Biochemist: A tyrosine on one helix of our target, a bacterial four helix bundle protein, meets two loops of the starting nanobody at once.

The target sequence is: MAGFKSFEDLQCWKKARKLRVFVSKQLIAKFPDNEKYNLTSQIRNSSRSVGNNIAEGFGRFHYQENIQFCRIGRGSLFETLDHGITASDEGYINDDILIELRIHHDKTLLVLNGYIKYLNEQKNT

The starting nanobody is: QLQLVESGGGLVQAGGSMRLSCAASRNIEYYEMGWHRQAPGKQRELVAKIMLSIPEYADSVKGRFTISRDNTKNTVYLQMNSLKVEDTAVYYCAAEFMIIPETYWGQGTQVTVSS

Predicted starting complex, target first:
Amino acid sequence: MAGFKSFEDLQCWKKARKLRVFVSKQLIAKFPDNEKYNLTSQIRNSSRSVGNNIAEGFGRFHYQENIQFCRIGRGSLFETLDHGITASDEGYINDDILIELRIHHDKTLLVLNGYIKYLNEQKNT
Amino acid sequence: QLQLVESGGGLVQAGGSMRLSCAASRNIEYYEMGWHRQAPGKQRELVAKIMLSIPEYADSVKGRFTISRDNTKNTVYLQMNSLKVEDTAVYYCAAEFMIIPETYWGQGTQVTVSS
Repeated sequence: MAGFKSFEDLQCWKKARKLRVFVSKQLIAKFPDNEKYNLTSQIRNSSRSVGNNIAEGFGRFHYQENIQFCRIGRGSLFETLDHGITASDEGYINDDILIELRIHHDKTLLVLNGYIKYLNEQKNT
Repeated sequence: QLQLVESGGGLVQAGGSMRLSCAASRNIEYYEMGWHRQAPGKQRELVAKIMLSIPEYADSVKGRFTISRDNTKNTVYLQMNSLKVEDTAVYYCAAEFMIIPETYWGQGTQVTVSS
């Protein structure tokens, strides 16, 4: 990765960070205490996994390994949305909060897909 | 370094149309391309941007302006219809690398809408 020194420079990582902060600071605050070790723990872990996998892929030597970790991170992004939908189904969050989660999801997905496409092209050069 | 050169500005009557072009010196595929404008005495504001094939617009221009890109020509366009006096500004082309934060600006082109 020419021209930058840390995964912290990656736009997709920055979006993933905003997502996990939203989950941590705004979303799970709405969950009842009896979900502490269930849905709350699950969405906290999946939202953190998005950025974690982007960072781990960045540390790998081969472009293909980096792409594979980015794909795992993309899976965690969808898992995070599914947990948010579950929270809506249980009545823990209103439609406005779910819409806000969907915005984070869509923005992160767009930039992460762009990064994966970029890495695939760099692999072939 | 990515260089951006705007063209197509000028004088136009209210209700008219104008198309701005922004030629880039290198491939723009992995850049979020955008148009900003700055009216006299005001701060520069986003008008429209496009990442991959997904555009976004400021509320003040929705339905009137269209951003598009042609990666084979390294060019981005702003089609401006139903122009208003309030659209008078210097229009700047911008490019932001979608992988890491790198932003480039053009010199700007004047658009003047007369009543």

What surrounds that tyrosine?

Structural biologist: That is target Y118, on a helical stretch with hydrophobic L110 and V111, tiny G114, aromatic Y115, and charged K117 and E121. Target residues from F4 to Q11 form a second patch. Numbering is sequential along each chain, not by an antibody scheme. All structures and binding effects here are computed, not measured, and may be mistaken.

Biochemist: Each nanobody mutant is built on and compared with the best design so far, the template. Take M51W with P101R. In CDR2, M51 rests on target L110 and V111, while P101 in CDR3 lies against target Q11. Is the pair an upgrade?

Structural biologist: No, a predicted downgrade. No reliable bound arrangement emerges, so I can't describe new contacts. Both replacements are bulkier and may crowd the interface, but either could be responsible.

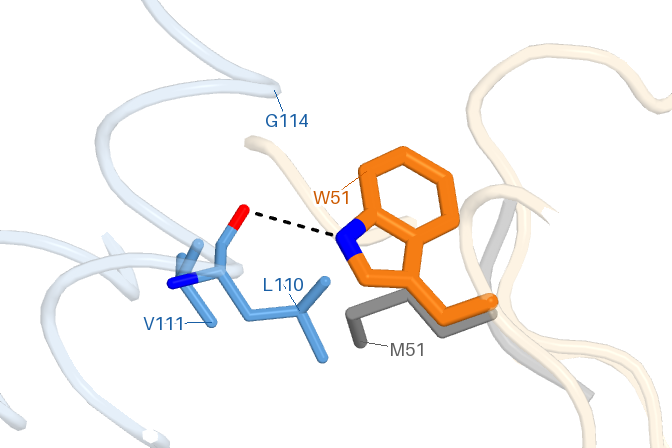
M51W near target L110, V111 and G114, with the old side chain gray, the new one orange and target residues blue. Dashes in these pictures mark polar contacts in a single prediction; the discussion ignores those that don't recur across predictions.

Biochemist: I100 in CDR3 touches target F4, D9 and L10. Does I100Y leave binding unchanged?

Structural biologist: No, predicted binding goes up, and this becomes the template. Y100 keeps target D9 and L10 and exchanges F4 for K5. A broad ring with a polar tip plausibly suits this mix of charged and hydrophobic residues.

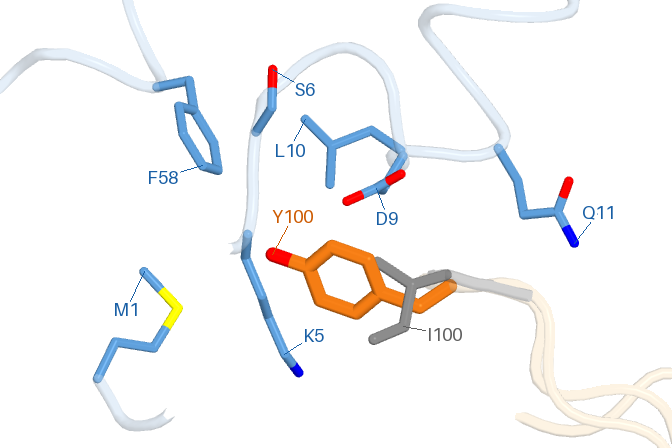
I100Y with target K5, D9, L10 and F58.

Biochemist: Y30 in CDR1 lies against target K117, Y118 and E121, and hydrogen-bonds to E121. Would Y30F be a gain or a loss?

Structural biologist: A predicted gain, so it joins the template. F30 touches the same three residues without the hydrogen bond. Perhaps that bond doesn't repay the cost of stripping water from the hydroxyl.

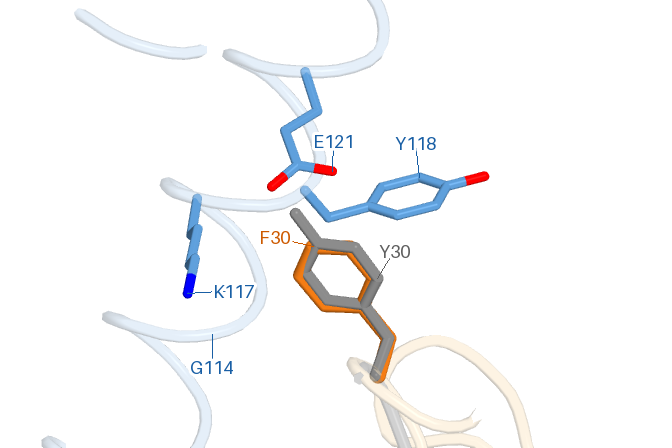
Y30F with target K117, Y118 and E121.

Biochemist: How would you categorise P101G, which removes the proline resting on target Q11?

Structural biologist: Affinity-enhancing in the prediction, and carried forward. G101 only grazes Q11, and binder F97 loses a backbone hydrogen bond to that residue, so the contacts don't explain the gain. Glycine may let the loop settle with less strain.

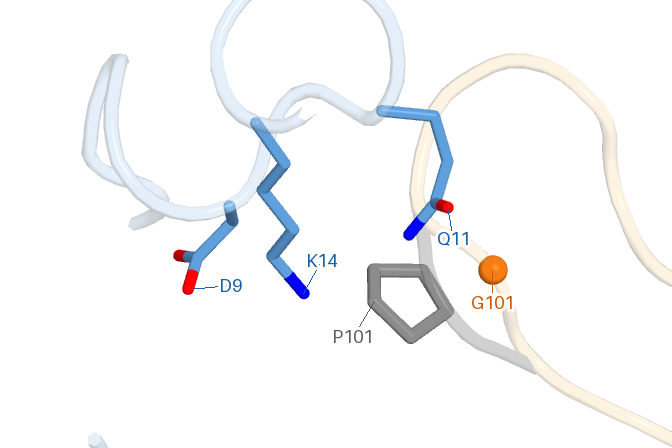
P101G with target D9, Q11 and K14.

Biochemist: F30 covers target K117, Y118 and E121, while L52 in CDR2 just brushes target L110, G114 and K117. Is F30D with L52E an upgrade?

Structural biologist: No, a large predicted downgrade. D30 forms a salt bridge with K117 but sits near the like-charged E121, and the ring's packing is gone. E52 puts an acid against hydrophobic L110. Either mismatch could outweigh the new salt bridge.

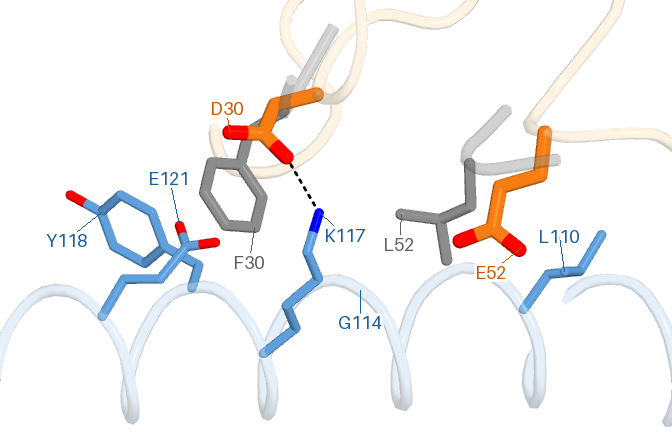
F30D and L52E with target L110, K117, Y118 and E121.

Biochemist: In CDR3, F97 leans on target Y118. I99 contacts target Y115 and Y118, and its backbone hydrogen-bonds to that of target Q11. Does F97L with I99F leave binding unchanged?

Structural biologist: No, predicted binding drops sharply, and the nanobody's placement becomes uncertain. Both positions stay hydrophobic, which suggests that shape matters around these tyrosines, though I can't separate the two mutations.

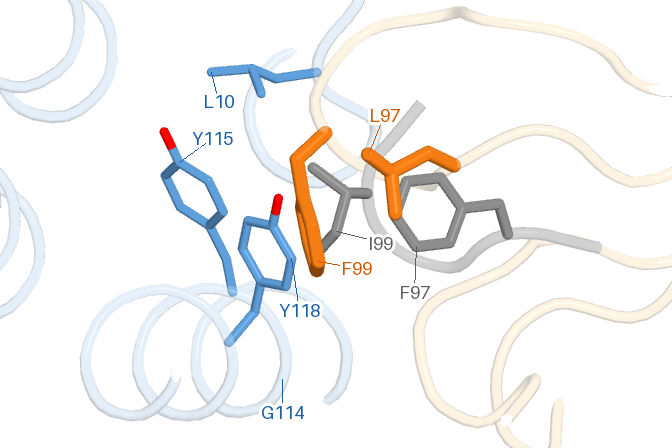
F97L and I99F with target L10, Y115 and Y118.

Biochemist: Y100 sits against target K5, D9 and L10. Would Y100T be a gain or a loss?

Structural biologist: A computed loss. T100 contacts target F4 instead, as binder I99 now does too. Threonine keeps a hydroxyl but is probably too short to span the patch the ring covers.

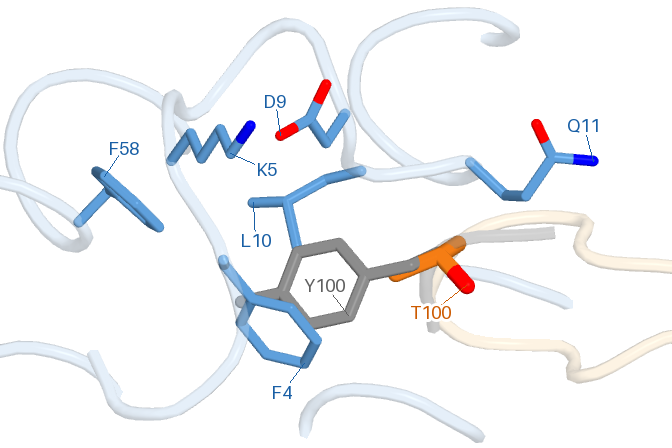
Y100T with target F4, K5, D9 and L10.

Biochemist: Categorise F97M, which changes only the ring lying on target Y118.

Structural biologist: Predicted to be strongly affinity-reducing. M97 makes only glancing contact with target Q11 and Y118. A flexible chain apparently can't replace the broad, rigid surface that phenylalanine offers another aromatic ring.

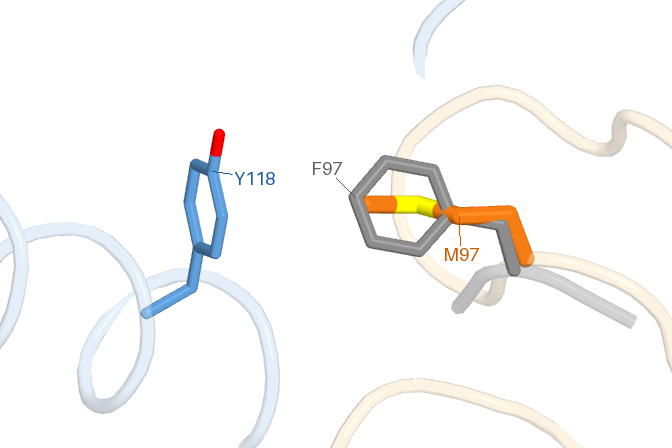
F97M with target Y118.

Biochemist: F30 rests on target K117, Y118 and E121. With glycine now at binder position 101, is the reversal F30Y an upgrade?

Structural biologist: No, a modelled downgrade. Y30 keeps those contacts and regains the hydrogen bond to E121. The comparison agrees in both directions, suggesting that this hydroxyl costs more than its bond returns.

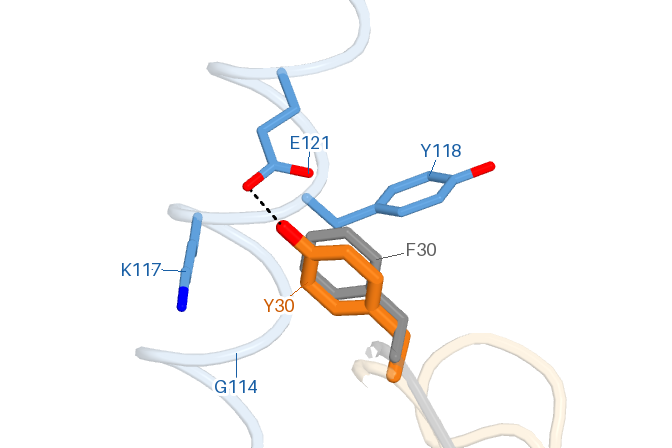
F30Y with target K117, Y118 and E121.

Biochemist: E102 in CDR3 forms a salt bridge with target K5 in the template. Does E102L leave binding unchanged?

Structural biologist: No, binding is expected to go down. L102 finds no lasting contact with the target. The likely cost is the lost charge pair, with no hydrophobic packing to make up for it.

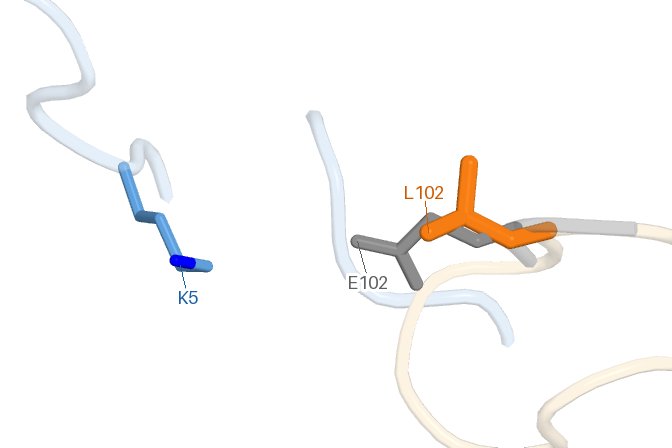
E102L with target K5.

Biochemist: L52 only skims target L110, G114 and K117. Would L52M be a gain or a loss?

Structural biologist: Neither one. Predicted binding is about the same, so the template keeps leucine. M52 does settle against L110, but ordering a more flexible side chain may cancel whatever that contact adds.

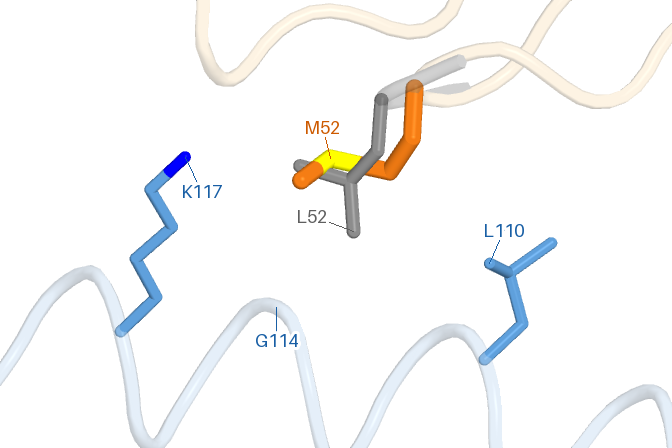
L52M with target L110, G114 and K117.

Biochemist: I99 fits against target Y115 and Y118 and shares a backbone hydrogen bond with target Q11, which G101 hardly reaches. Where do you class I99L with G101H?

Structural biologist: As strongly affinity-reducing in the prediction, with no trustworthy structure for the complex. Leucine moves the side chain's branch point, while histidine adds bulk and removes glycine's freedom. Either might disturb the loop's fit.

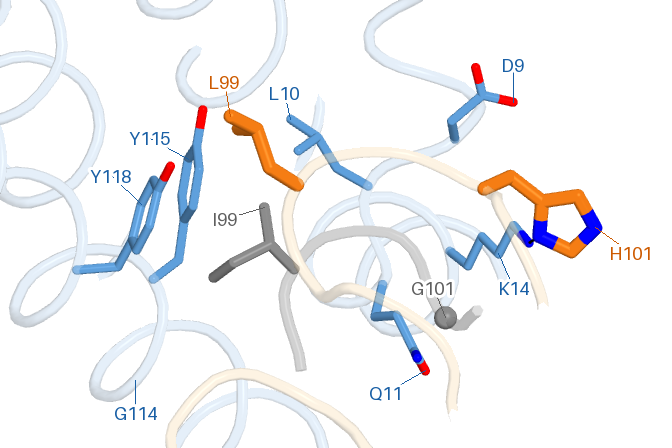
I99L and G101H with target Q11, Y115 and Y118.

Biochemist: Also in CDR3, E96 has only slight contact with target Q11 in this template, and M98 lies over target G114. Is E96D with M98L an upgrade?

Structural biologist: No, a large computed downgrade. The shorter D96 holds no consistent contact, while L98 touches target V111 as well as G114. Lost reach or awkward branching could be at fault, conservative as both mutations look.

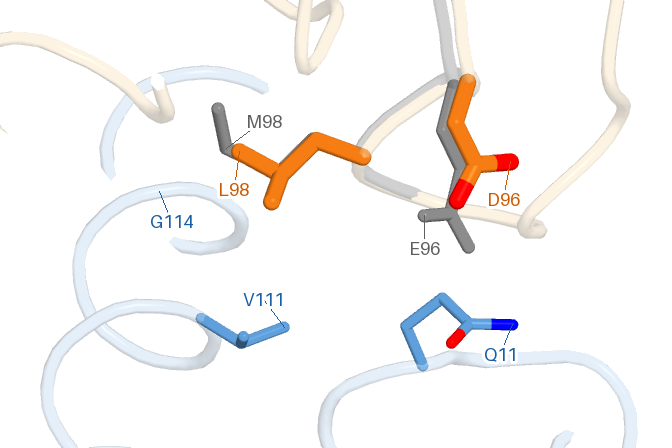
E96D and M98L with target Q11, V111 and G114.

Biochemist: In CDR2, M51 contacts target L110 and V111, and I54 also meets L110. Does M51L with I54V leave binding unchanged?

Structural biologist: No, predicted binding goes up, and both enter the template. L51 and V54 each rest on L110, and the V111 contact disappears. More compact side chains may fit better there, but the contacts give no clear explanation, and neither mutation can take the credit alone.

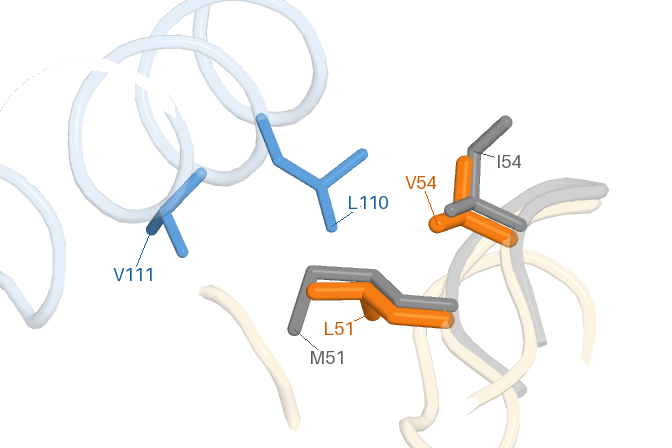
M51L and I54V with target L110 and V111.

Biochemist: M98 lies across target G114. Would M98F be a gain or a loss?

Structural biologist: A large predicted loss. F98 still contacts G114, so the partner alone doesn't explain it. Glycine leaves a shallow hollow on a helix, and pliable methionine may follow that surface where a rigid ring cannot.

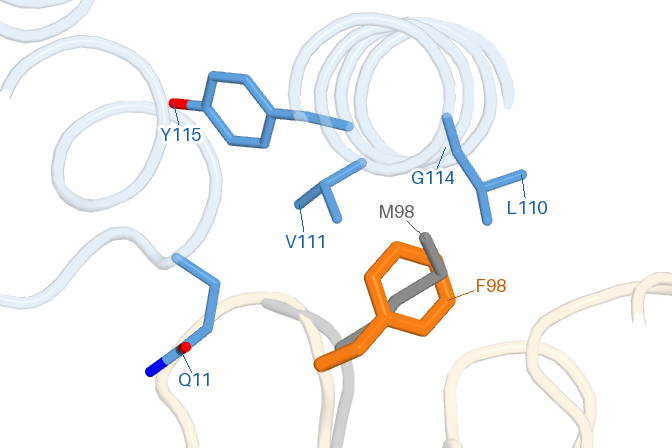
M98F with target V111, G114 and Y115.

Biochemist: E29 in CDR1 forms a salt bridge with target K117 but lies near the negative charge of target E121. F30 touches both, plus target Y118. Categorise E29Y with F30M.

Structural biologist: Strongly affinity-reducing, as modelled. Y29 leans on K117 without the charge pairing, and M30 keeps only Y118, although binder L52 gains contact with target L110. Losing the salt bridge, the ring's coverage or both probably outweighs any relief from repulsion.

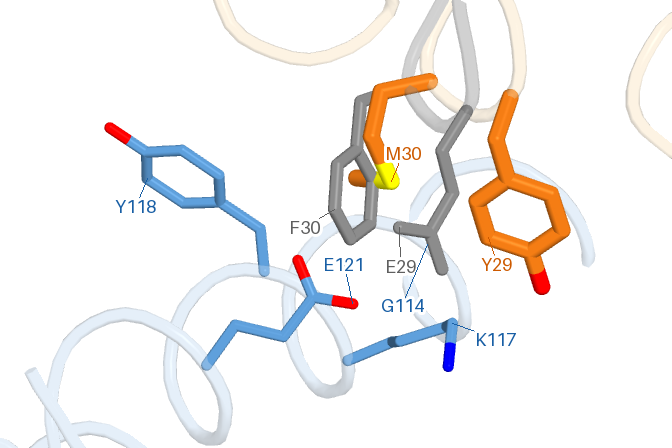
E29Y and F30M with target K117, Y118 and E121.

Biochemist: F30 and I99 share target Y118. F30 also meets target K117 and E121, and I99 meets target Y115 and the Q11 backbone. Is F30I with I99W an upgrade?

Structural biologist: No, a steep predicted downgrade, and the binding geometry is too uncertain to read. Removing a ring at one position and adding a much larger one at the other may spoil the fit around Y118, though their shares are unknown.

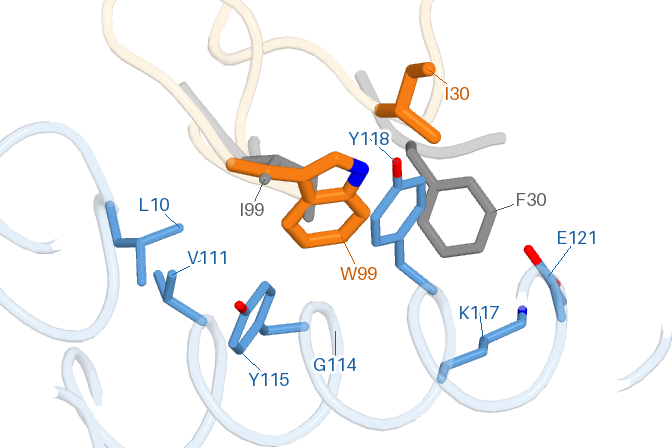
F30I and I99W with target Y115, K117, Y118 and E121.

Biochemist: Y100 still touches target K5, D9 and L10. Does going back with Y100I leave binding unchanged?

Structural biologist: No, computed binding goes down. I100 contacts target F4 and D9, and binder I99 picks up F4, but binder E102 loses its salt bridge to K5. The tyrosine may help position that lysine.

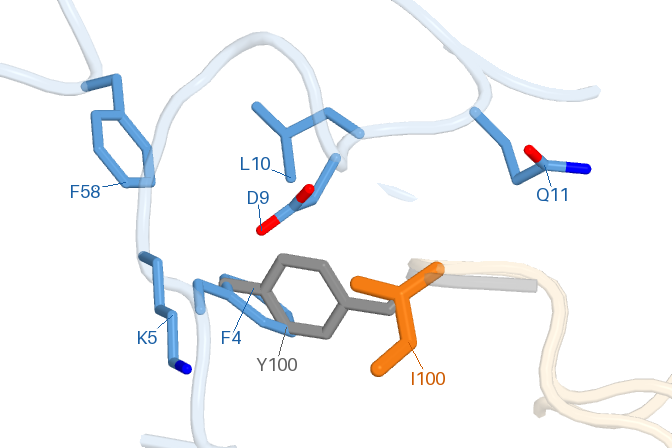
Y100I with target F4, K5, D9 and L10.

Biochemist: Would Y100V, replacing that same ring on target K5, D9 and L10, be a gain or a loss?

Structural biologist: A predicted loss. V100 touches target F4 and D9, and the E102 salt bridge again disappears. Threonine falls short without that change, however, so the likelier common cause is that these smaller, branched side chains miss the ring's packing on K5 and L10.

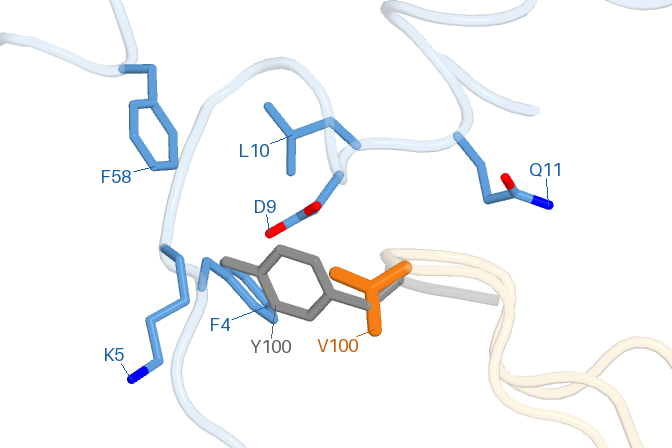
Y100V with target F4, K5, D9 and L10.

Biochemist: Which design comes out best overall?

Structural biologist: The template carrying Y30F, M51L, I54V, I100Y and P101G. It is predicted to bind far better than the start, and its interface is modelled with confidence.

Its sequence is: QLQLVESGGGLVQAGGSMRLSCAASRNIEFYEMGWHRQAPGKQRELVAKILLSVPEYADSVKGRFTISRDNTKNTVYLQMNSLKVEDTAVYYCAAEFMIYGETYWGQGTQVTVSS

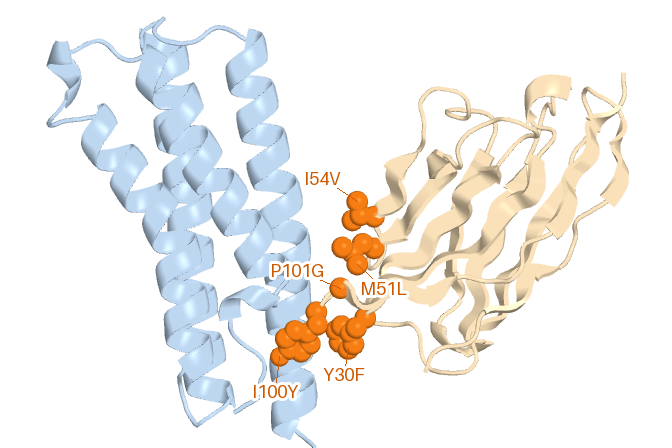
The whole final complex, with the target pale blue, the binder pale orange and side chains that differ from the start as orange spheres.

Biochemist: So what does this target want from a binder?

Structural biologist: The predictions favor closely fitted hydrophobic side chains around target Y118: phenylalanine at binder positions 30 and 97, and isoleucine at 99, whose backbone also pairs with target Q11. The case for I99 is less direct, since it changes only alongside other residues. They favor flexible methionine at 98 over target G114, and the compact pair L51 and V54 on target L110, while position 52 accepts leucine or methionine.

At the target's N-terminal patch, they favor tyrosine at binder position 100, glycine at 101 and glutamate at 102 to pair with target K5. The best design also keeps E29 paired with target K117 and E96 hydrogen-bonded to target Q11, though neither is varied alone.

The predictions argue against a hydroxyl on the ring at 30, losing the ring at 97 or 100, adding one at 98, and trading the charge at 102 for leucine. From paired mutations only, they also caution against nonaromatic residues at 30 and reshaping the side chain at 99.